Interviewer: How does a binder grip a helical surface where greasy isoleucines and aromatic rings lie among positively charged lysine and arginine side chains? Our target is a zinc ribbon domain-containing protein from Bacteroidota: MDIEKAKYIINYFSHLLNREEQIAIKHTNSCIIRGDDFDKPQIRNIYLKHGWITEDQEILQLLLNGYDNFQIQVAKRILEQNPDKIFLNNCPECGKLARTPLAKQCRFCGHNWHK

The starting binder is a nanobody, numbered sequentially along its chain: ELQLVESGGGLVQAGGSLTVSCAASGSISDVPAIGWSRQAPGKERELVAEILSEEETIYADTVKGRFTISRDNAKNTLYLQMNSLKPEDTAMYYCAAFQPGGGGLWWQRYWGQGTQVTVSG

Predicted starting complex, target first:
């Protein structure tokens, strides 16, 4: 499992995430997008109130080894538990994963499978 | 895809007032966070003012009491009224909106192109 495959699975099969995983993703994205704004308690407290970030230590433990590792572990769990629900749109020429499940052109070799 | 276009920037004397506007291509009434940031030459972009869910507003300490953020949901327009302007307020002013994406799991941030405010004196 590489990080690009993990991102593909999480982005396009997000309905298969559990609650703790969803909270961890939202928390991390909020922190990335707002950066140092959370040094202002007014902003941080509003985000906590709405559940857009968390102080739940069990959830934060999912992130201890970094966000890339978290995404890889989540994608592994989703594949193991839902093998029949995941479509991996691999290029028929080079075998590499297409950008989206609906893509008809490989972003690596340029092969096109439009009909 | 939300598009944001700022207008109303210009040159103003210290102590003067100016209103900048941000026209949105779609509804802003349900946007969880929409506001203004600014960037002076050689400095990092900083938050100036923001409207969050439930009508909560935030101001940077440097503009409290001088600036007022507001929105007109019927016109899909965000405003920043700037009073008692100082040379330190000179910056490019950007409108920003934060909308949910990916089933509500991640934020997408949309920026305008900015409007220049220059305070002389």
């Amino acid at each position: 499992m590489d990080i690009e495959k993990a991102k593909y699975i999480i982005n396009y099969f997000s309905h298969l995430l559990n609650r703790e995983e969803q909270i961890a993703i939202k928390h991390t994205n909020s922190c990335i997008i707002r950066g140092d704004d959370f040094d202002k308690p007014q902003i941080r407290n509003i985000y906590l109130k709405h559940g857009w970030i968390t102080e739940d230590q069990e959830i934060l433990q999912l992130l201890l080894n970094g966000y890339d590792n978290f995404q890889i572990q989540v994608a592994k769990r989703i594949l193991e538990q839902n093998p029949d629900k995941i479509f991996l749109n691999n290029c028929p020429e080079c075998g590499k994963l297409a950008r989206t499940p609906l893509a008809k052109q490989c972003r690596f070799c340029g092969h096109n499978w439009h009909k | 895809e939300l598009q944001l276009v700022e207008s109303g920037g210009g040159l103003v004397q210290a102590g003067g007032s100016l209103t900048v506007s941000c026209a949105a291509s779609g509804s802003i009434s349900d946007v969880p966070a929409i506001g203004w940031s600014r960037q002076a030459p050689g400095k990092e972009r900083e938050l100036v003012a923001e409207i969050l869910s439930e009508e909560e507003t935030i101001y940077a300490d440097t503009v409290k009491g001088r600036f007022t953020i507001s929105r007109d949901n019927a016109k899909n327009t965000l405003y920043l009224q700037m009073n008692s302007l100082k040379p330190e307020d000179t910056a490019m002013y950007y409108c920003a909106a934060f909308q949910p994406g990916g089933g509500g799991l991640w934020w997408q941030r949309y920026w305008g192109q900015g409007t220049q405010v220059t305070v002389s004196g």

Designer: It has to cover the nonpolar patches while giving the charges partners. Every structure and binding effect here is computed, not measured. At the start, the binder's CDR2 loop pairs E50 with target R34, and E54 and E56 with target K49. In CDR3, W107 lies against target K26, N29, S30, I33, Y47 and W52. Each design builds on the best so far, the template.

Interviewer: Does P32->Y + A33->W + E50->Q make the association less stable?

Designer: Yes, it is predicted to be less stable. In the template's CDR1, P32 rests on target W52 and A33 grazes target R34. Larger rings may crowd that spot, and glutamine lacks the charge for E50's salt bridge, but no reliable pose emerges to separate these effects.

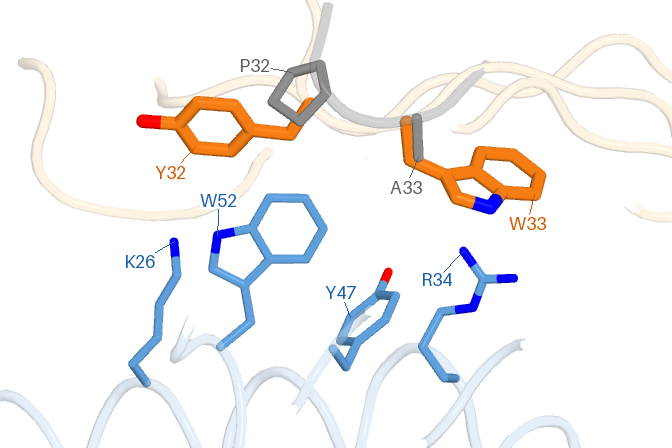
P32->Y and A33->W are overlaid on the earlier pose near target R34 and W52, with old side chains gray, new ones orange and target residues blue. These views use one predicted model apiece and draw its polar contacts as dashes; some don't hold up in repeat predictions, and the text doesn't count them.

Interviewer: What's the verdict on P32->K + E56->F + L105->I?

Designer: Unfavorable, with weaker predicted binding. The swaps replace the binder residues touching target W52, I46, K49 and Q22. Adding a lysine and removing an acid may suit this basic surface poorly, though the new contacts are uncertain.

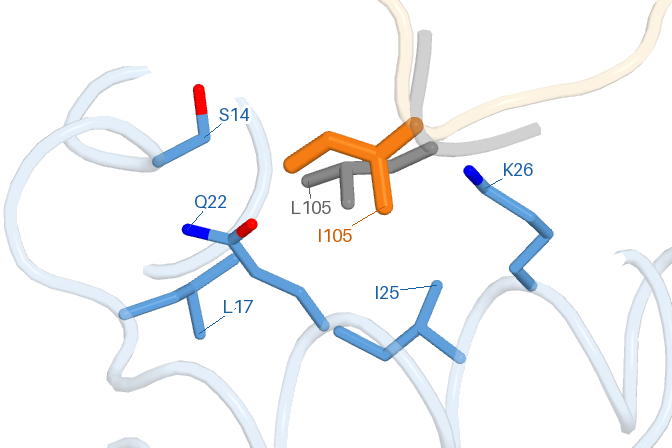
L105->I is shown with target L17, Q22 and I25.

Interviewer: Is the L52->Y + G103->S design predicted to bind more strongly?

Designer: Yes, far more strongly in the prediction, and it becomes the template. Binder Y52 keeps leucine's contact with target I46 and also reaches target W52, while S103 in CDR3 only brushes target S14. Binder E56 trades its contact with target I46 for a hydrogen bond to H50. The broader ring plausibly covers the nonpolar patch better, but the swaps come together.

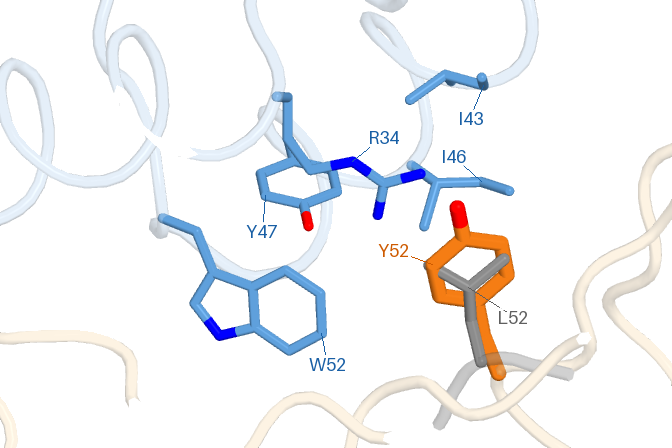
L52->Y is shown with target I46, Y47 and W52.

Interviewer: Does Y52->I + F98->L + W107->A bring stronger binding than the template's?

Designer: No, predicted binding weakens sharply, and the binder cannot be placed with confidence. It gives up the rings of Y52, of F98 against target I33 and R34, and of W107, which also hydrogen-bonds to target S30. Alanine probably leaves much of tryptophan's space empty.

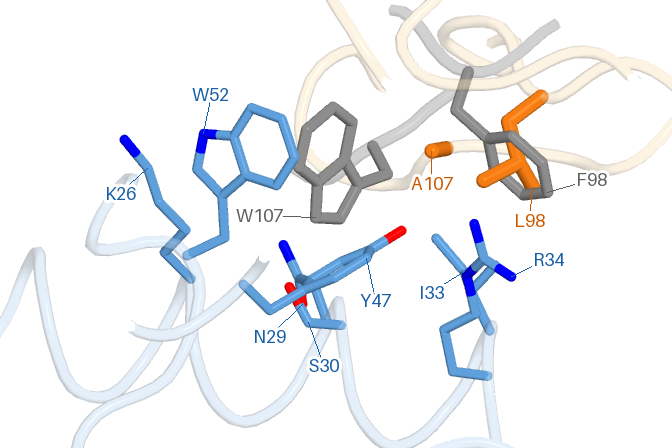
W107->A and F98->L are shown with target S30, I33 and R34.

Interviewer: Is Y59->L + R109->Y harmful or helpful to the complex?

Designer: Harmful, by prediction. Binder R109 lies along target I33 and hydrogen-bonds to its backbone, and tyrosine does neither. Binder position 59 also loses a faint touch on target Q42, and W107 leaves target Y47.

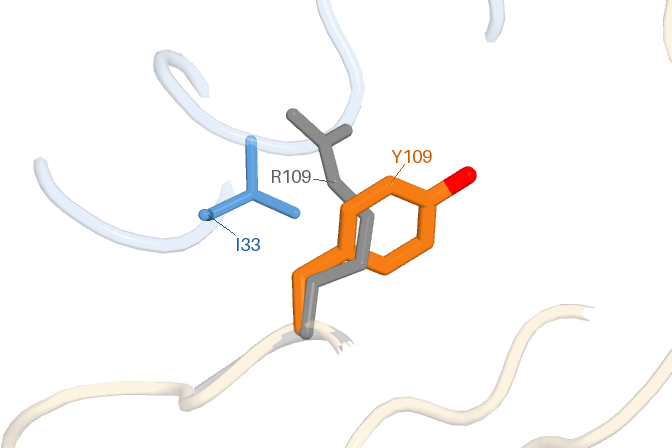
R109->Y is shown with target I33.

Interviewer: Does E50->S + Y59->V + W107->F destabilize the association?

Designer: Yes, computed stability falls greatly. Serine cannot form a salt bridge with target R34, and phenylalanine is smaller than tryptophan, with no ring donor for target S30. Without a dependable pose, these remain inferences.

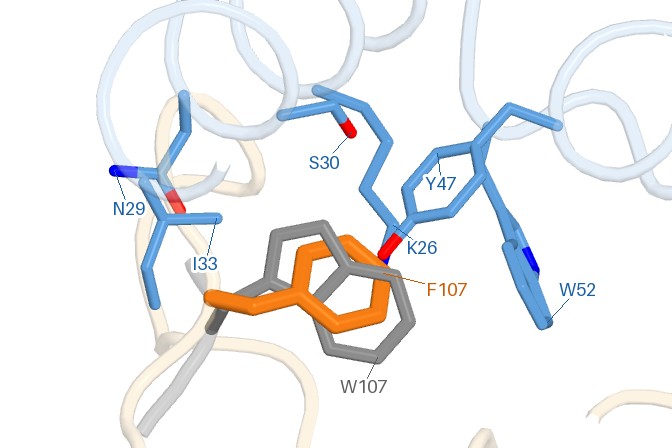
W107->F is overlaid on the earlier pose near target N29, S30 and Y47.

Interviewer: What's the verdict on E56->Y + G104->Q?

Designer: Very unfavorable, with much weaker modelled binding. Binder E56 engages target K49 and H50, and G104's backbone hydrogen-bonds to target K26. Tyrosine removes the charge, and glutamine may resist a bend that glycine allows, but the new arrangement is unresolved.

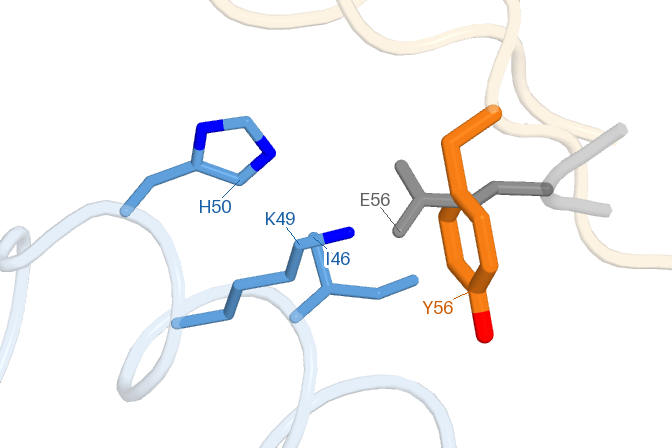
E56->Y is shown with target I46, K49 and H50.

Interviewer: Is A33->V + I58->V + W106->F expected to bind more strongly?

Designer: Yes, stronger binding is predicted, so this is the new template. Binder V33 reaches target W52, and V58 touches target K40 as well as I43. Target K40 also gains a hydrogen bond from binder Y59's backbone and a salt bridge with framework D61. Binder F106 keeps target I25 and N29 but releases I10 and S14, while L105 gains target I25. No single swap can take the credit.

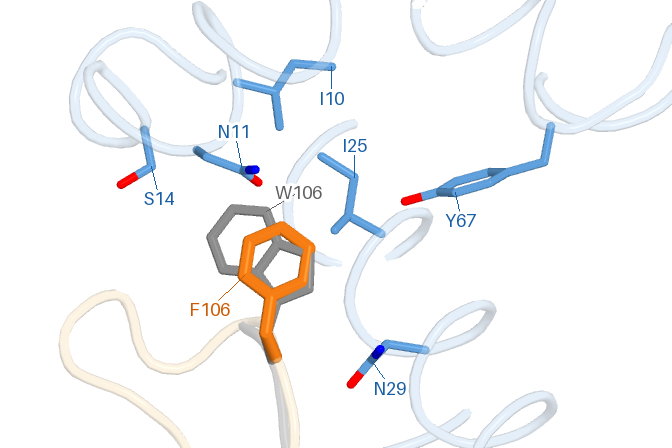
W106->F is shown with target I10, S14, I25 and N29.

Interviewer: Does Y52->I + L105->F outdo that template?

Designer: No, computed binding weakens. Binder I52 touches target I46 and W52, and F105 adds target S14 and L17. Yet binder V58 and Y59 let go of target K40, and W107 of target Y47, so local gains may come at the expense of the wider fit.

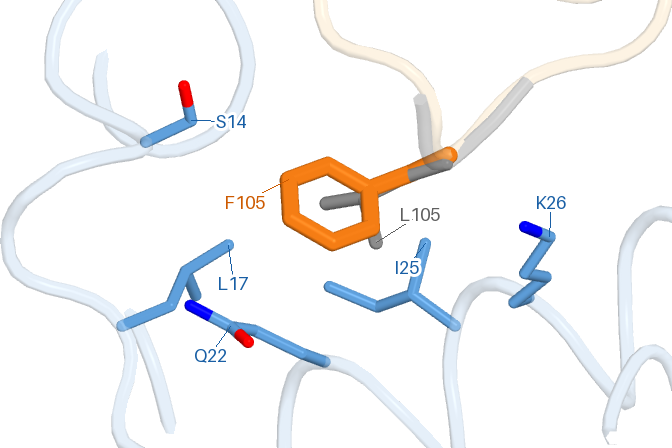
L105->F is shown with target S14, L17, Q22 and I25.

Interviewer: Does V58->A + F106->Y help or harm?

Designer: Neither; it is predicted to be roughly neutral, and the template stays. Binder Y106 meets target I25 and N29 just as phenylalanine does. Binder A58 and Y59 shift from target K40 to Q42, D61 loses its salt bridge, and binder L47 gains target I43. Those changes may offset one another.

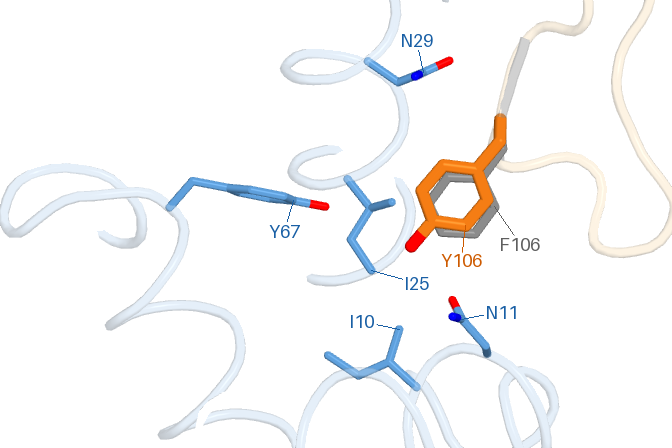
F106->Y is shown with target I25 and N29.

Interviewer: Does L105->F + F106->V make the complex less stable?

Designer: Yes, modelled stability drops. Binder F105 adds target L17, but the short V106 loses target I25 and holds only N29. Moving the bulk along the loop may fit this helix less well.

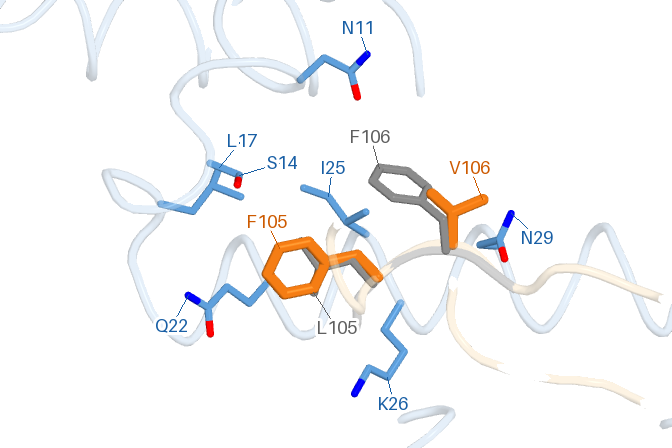
L105->F and F106->V are shown with target L17, Q22, I25 and N29.

Interviewer: What's the verdict on V31->I + F106->I?

Designer: Neutral. Predicted binding is about the same, so the template stands. Binder position 31 makes no lasting contact either way. I106 loses target I25, as valine does, which suggests that this loss alone doesn't explain the previous result.

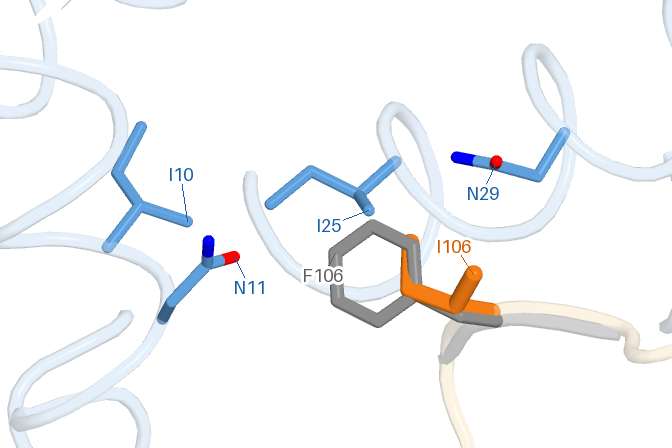
F106->I is shown with target I25 and N29.

Interviewer: Is the Y52->L + L105->G design predicted to bind more strongly?

Designer: No, it is expected to bind far more weakly. Binder L52 still finds target I46 and adds Y47, but G105 abandons target Q22 and I25, merely skimming K26 and N29. The hold on target K40 goes too. Glycine probably leaves surface uncovered and loosens the loop, and losing the tyrosine may add to the cost.

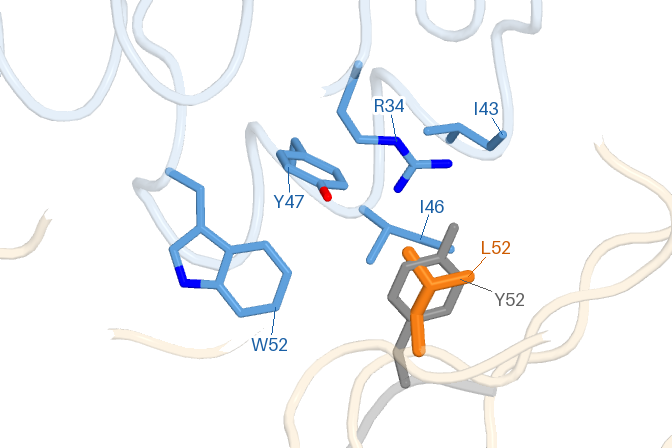
Y52->L is shown with target I46, Y47 and W52.

Interviewer: Does E55->D + E56->D + L105->F give stronger binding than the template's?

Designer: No, predicted binding weakens. Binder D56 keeps the salt bridge to target K49 but loses I46 and H50, presumably because aspartate is shorter. Binder F105 trades target I25 for L17, and Y59 loses its bond to target K40. Neither acid at binder position 55 engages the target steadily.

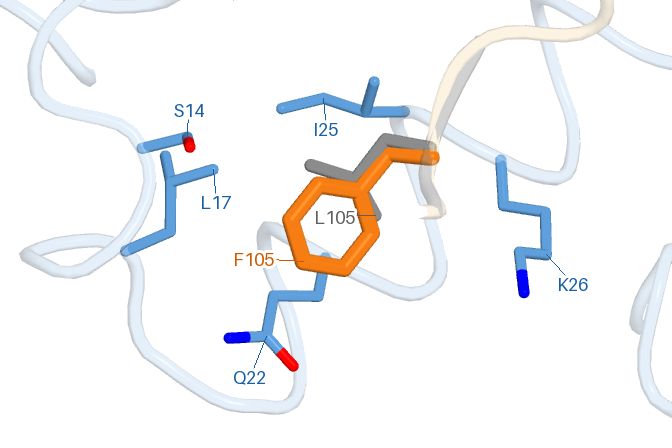
L105->F is shown with target L17, Q22 and I25.

Interviewer: Is P100->L + L105->N + R109->Y harmful or helpful?

Designer: Very harmful, as computed. In the binder, polar N105 keeps target Q22 but loses nonpolar I25, and Y109 again lets go of target I33. Binder F106 and W107 slip from target N29 and Y47 respectively. L100 offers only a glancing touch on target W52 in return.

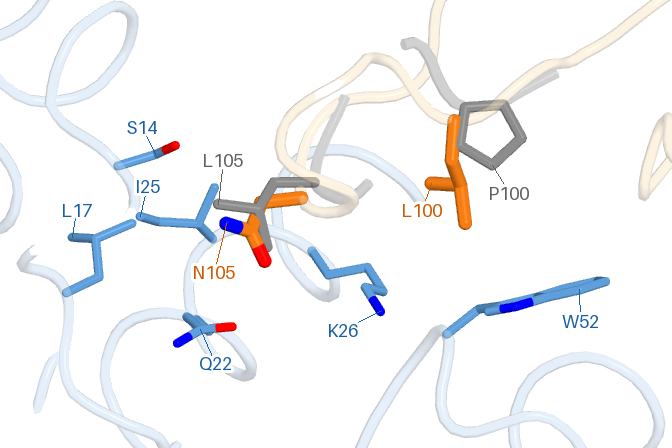
L105->N and P100->L are shown with target Q22, I25 and W52.

Interviewer: Does Y52->H + L105->F make the association less stable?

Designer: Yes, far less stable by prediction. Histidine is smaller and more polar than tyrosine, which may suit target I46 poorly, and phenylalanine replaces the leucine resting on target Q22 and I25. No trustworthy pose shows what happens instead.

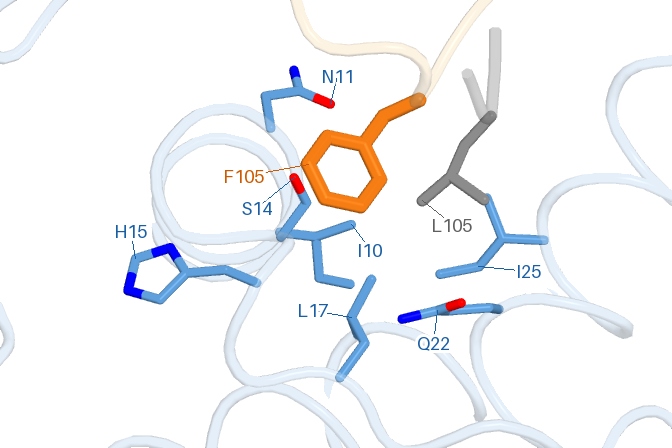
L105->F is overlaid on the earlier pose near target S14, L17, Q22 and I25.

Interviewer: Which design comes out best overall?

Designer: The one carrying A33->V + L52->Y + I58->V + G103->S + W106->F, with a confidently modelled interface and far better predicted binding than the start: ELQLVESGGGLVQAGGSLTVSCAASGSISDVPVIGWSRQAPGKERELVAEIYSEEETVYADTVKGRFTISRDNAKNTLYLQMNSLKPEDTAMYYCAAFQPGGSGLFWQRYWGQGTQVTVSG

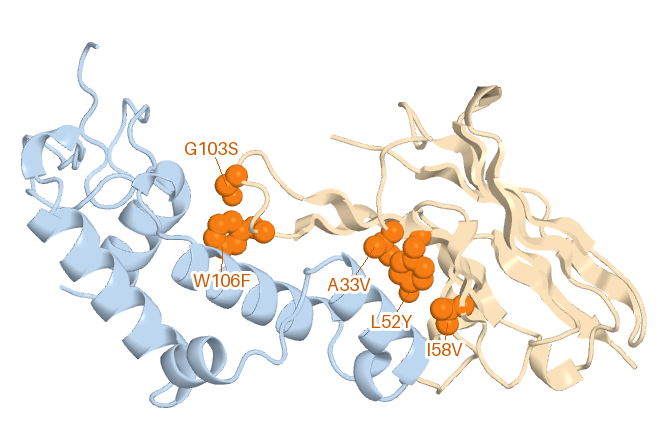
The whole final complex has the target in pale blue and the binder in pale orange, with side chains that differ from the start as orange spheres.

Interviewer: So what does this target want from a binder?

Designer: The predictions favor nonpolar packing flanked by acids, though grouped swaps make each position's role an inference. In CDR3, they favor tryptophan at 107 against target S30, I33 and Y47, with F98 nearby, leucine at 105 on target Q22 and I25, and G104 and R109 for hydrogen bonds involving backbone. Binder position 106 is more forgiving, accepting phenylalanine, tyrosine or isoleucine.

Elsewhere, they favor compact P32 and V33 on target W52, tyrosine at 52 on target I46, and a small nonpolar residue at 58. Glutamates at binder 50 and 56 supply the charge and reach for target R34 and K49. Designs fare worse in the predictions when they remove or shorten those acids, shrink W107, or replace Y52, L105 or R109, even where the new side chain touches more of the target.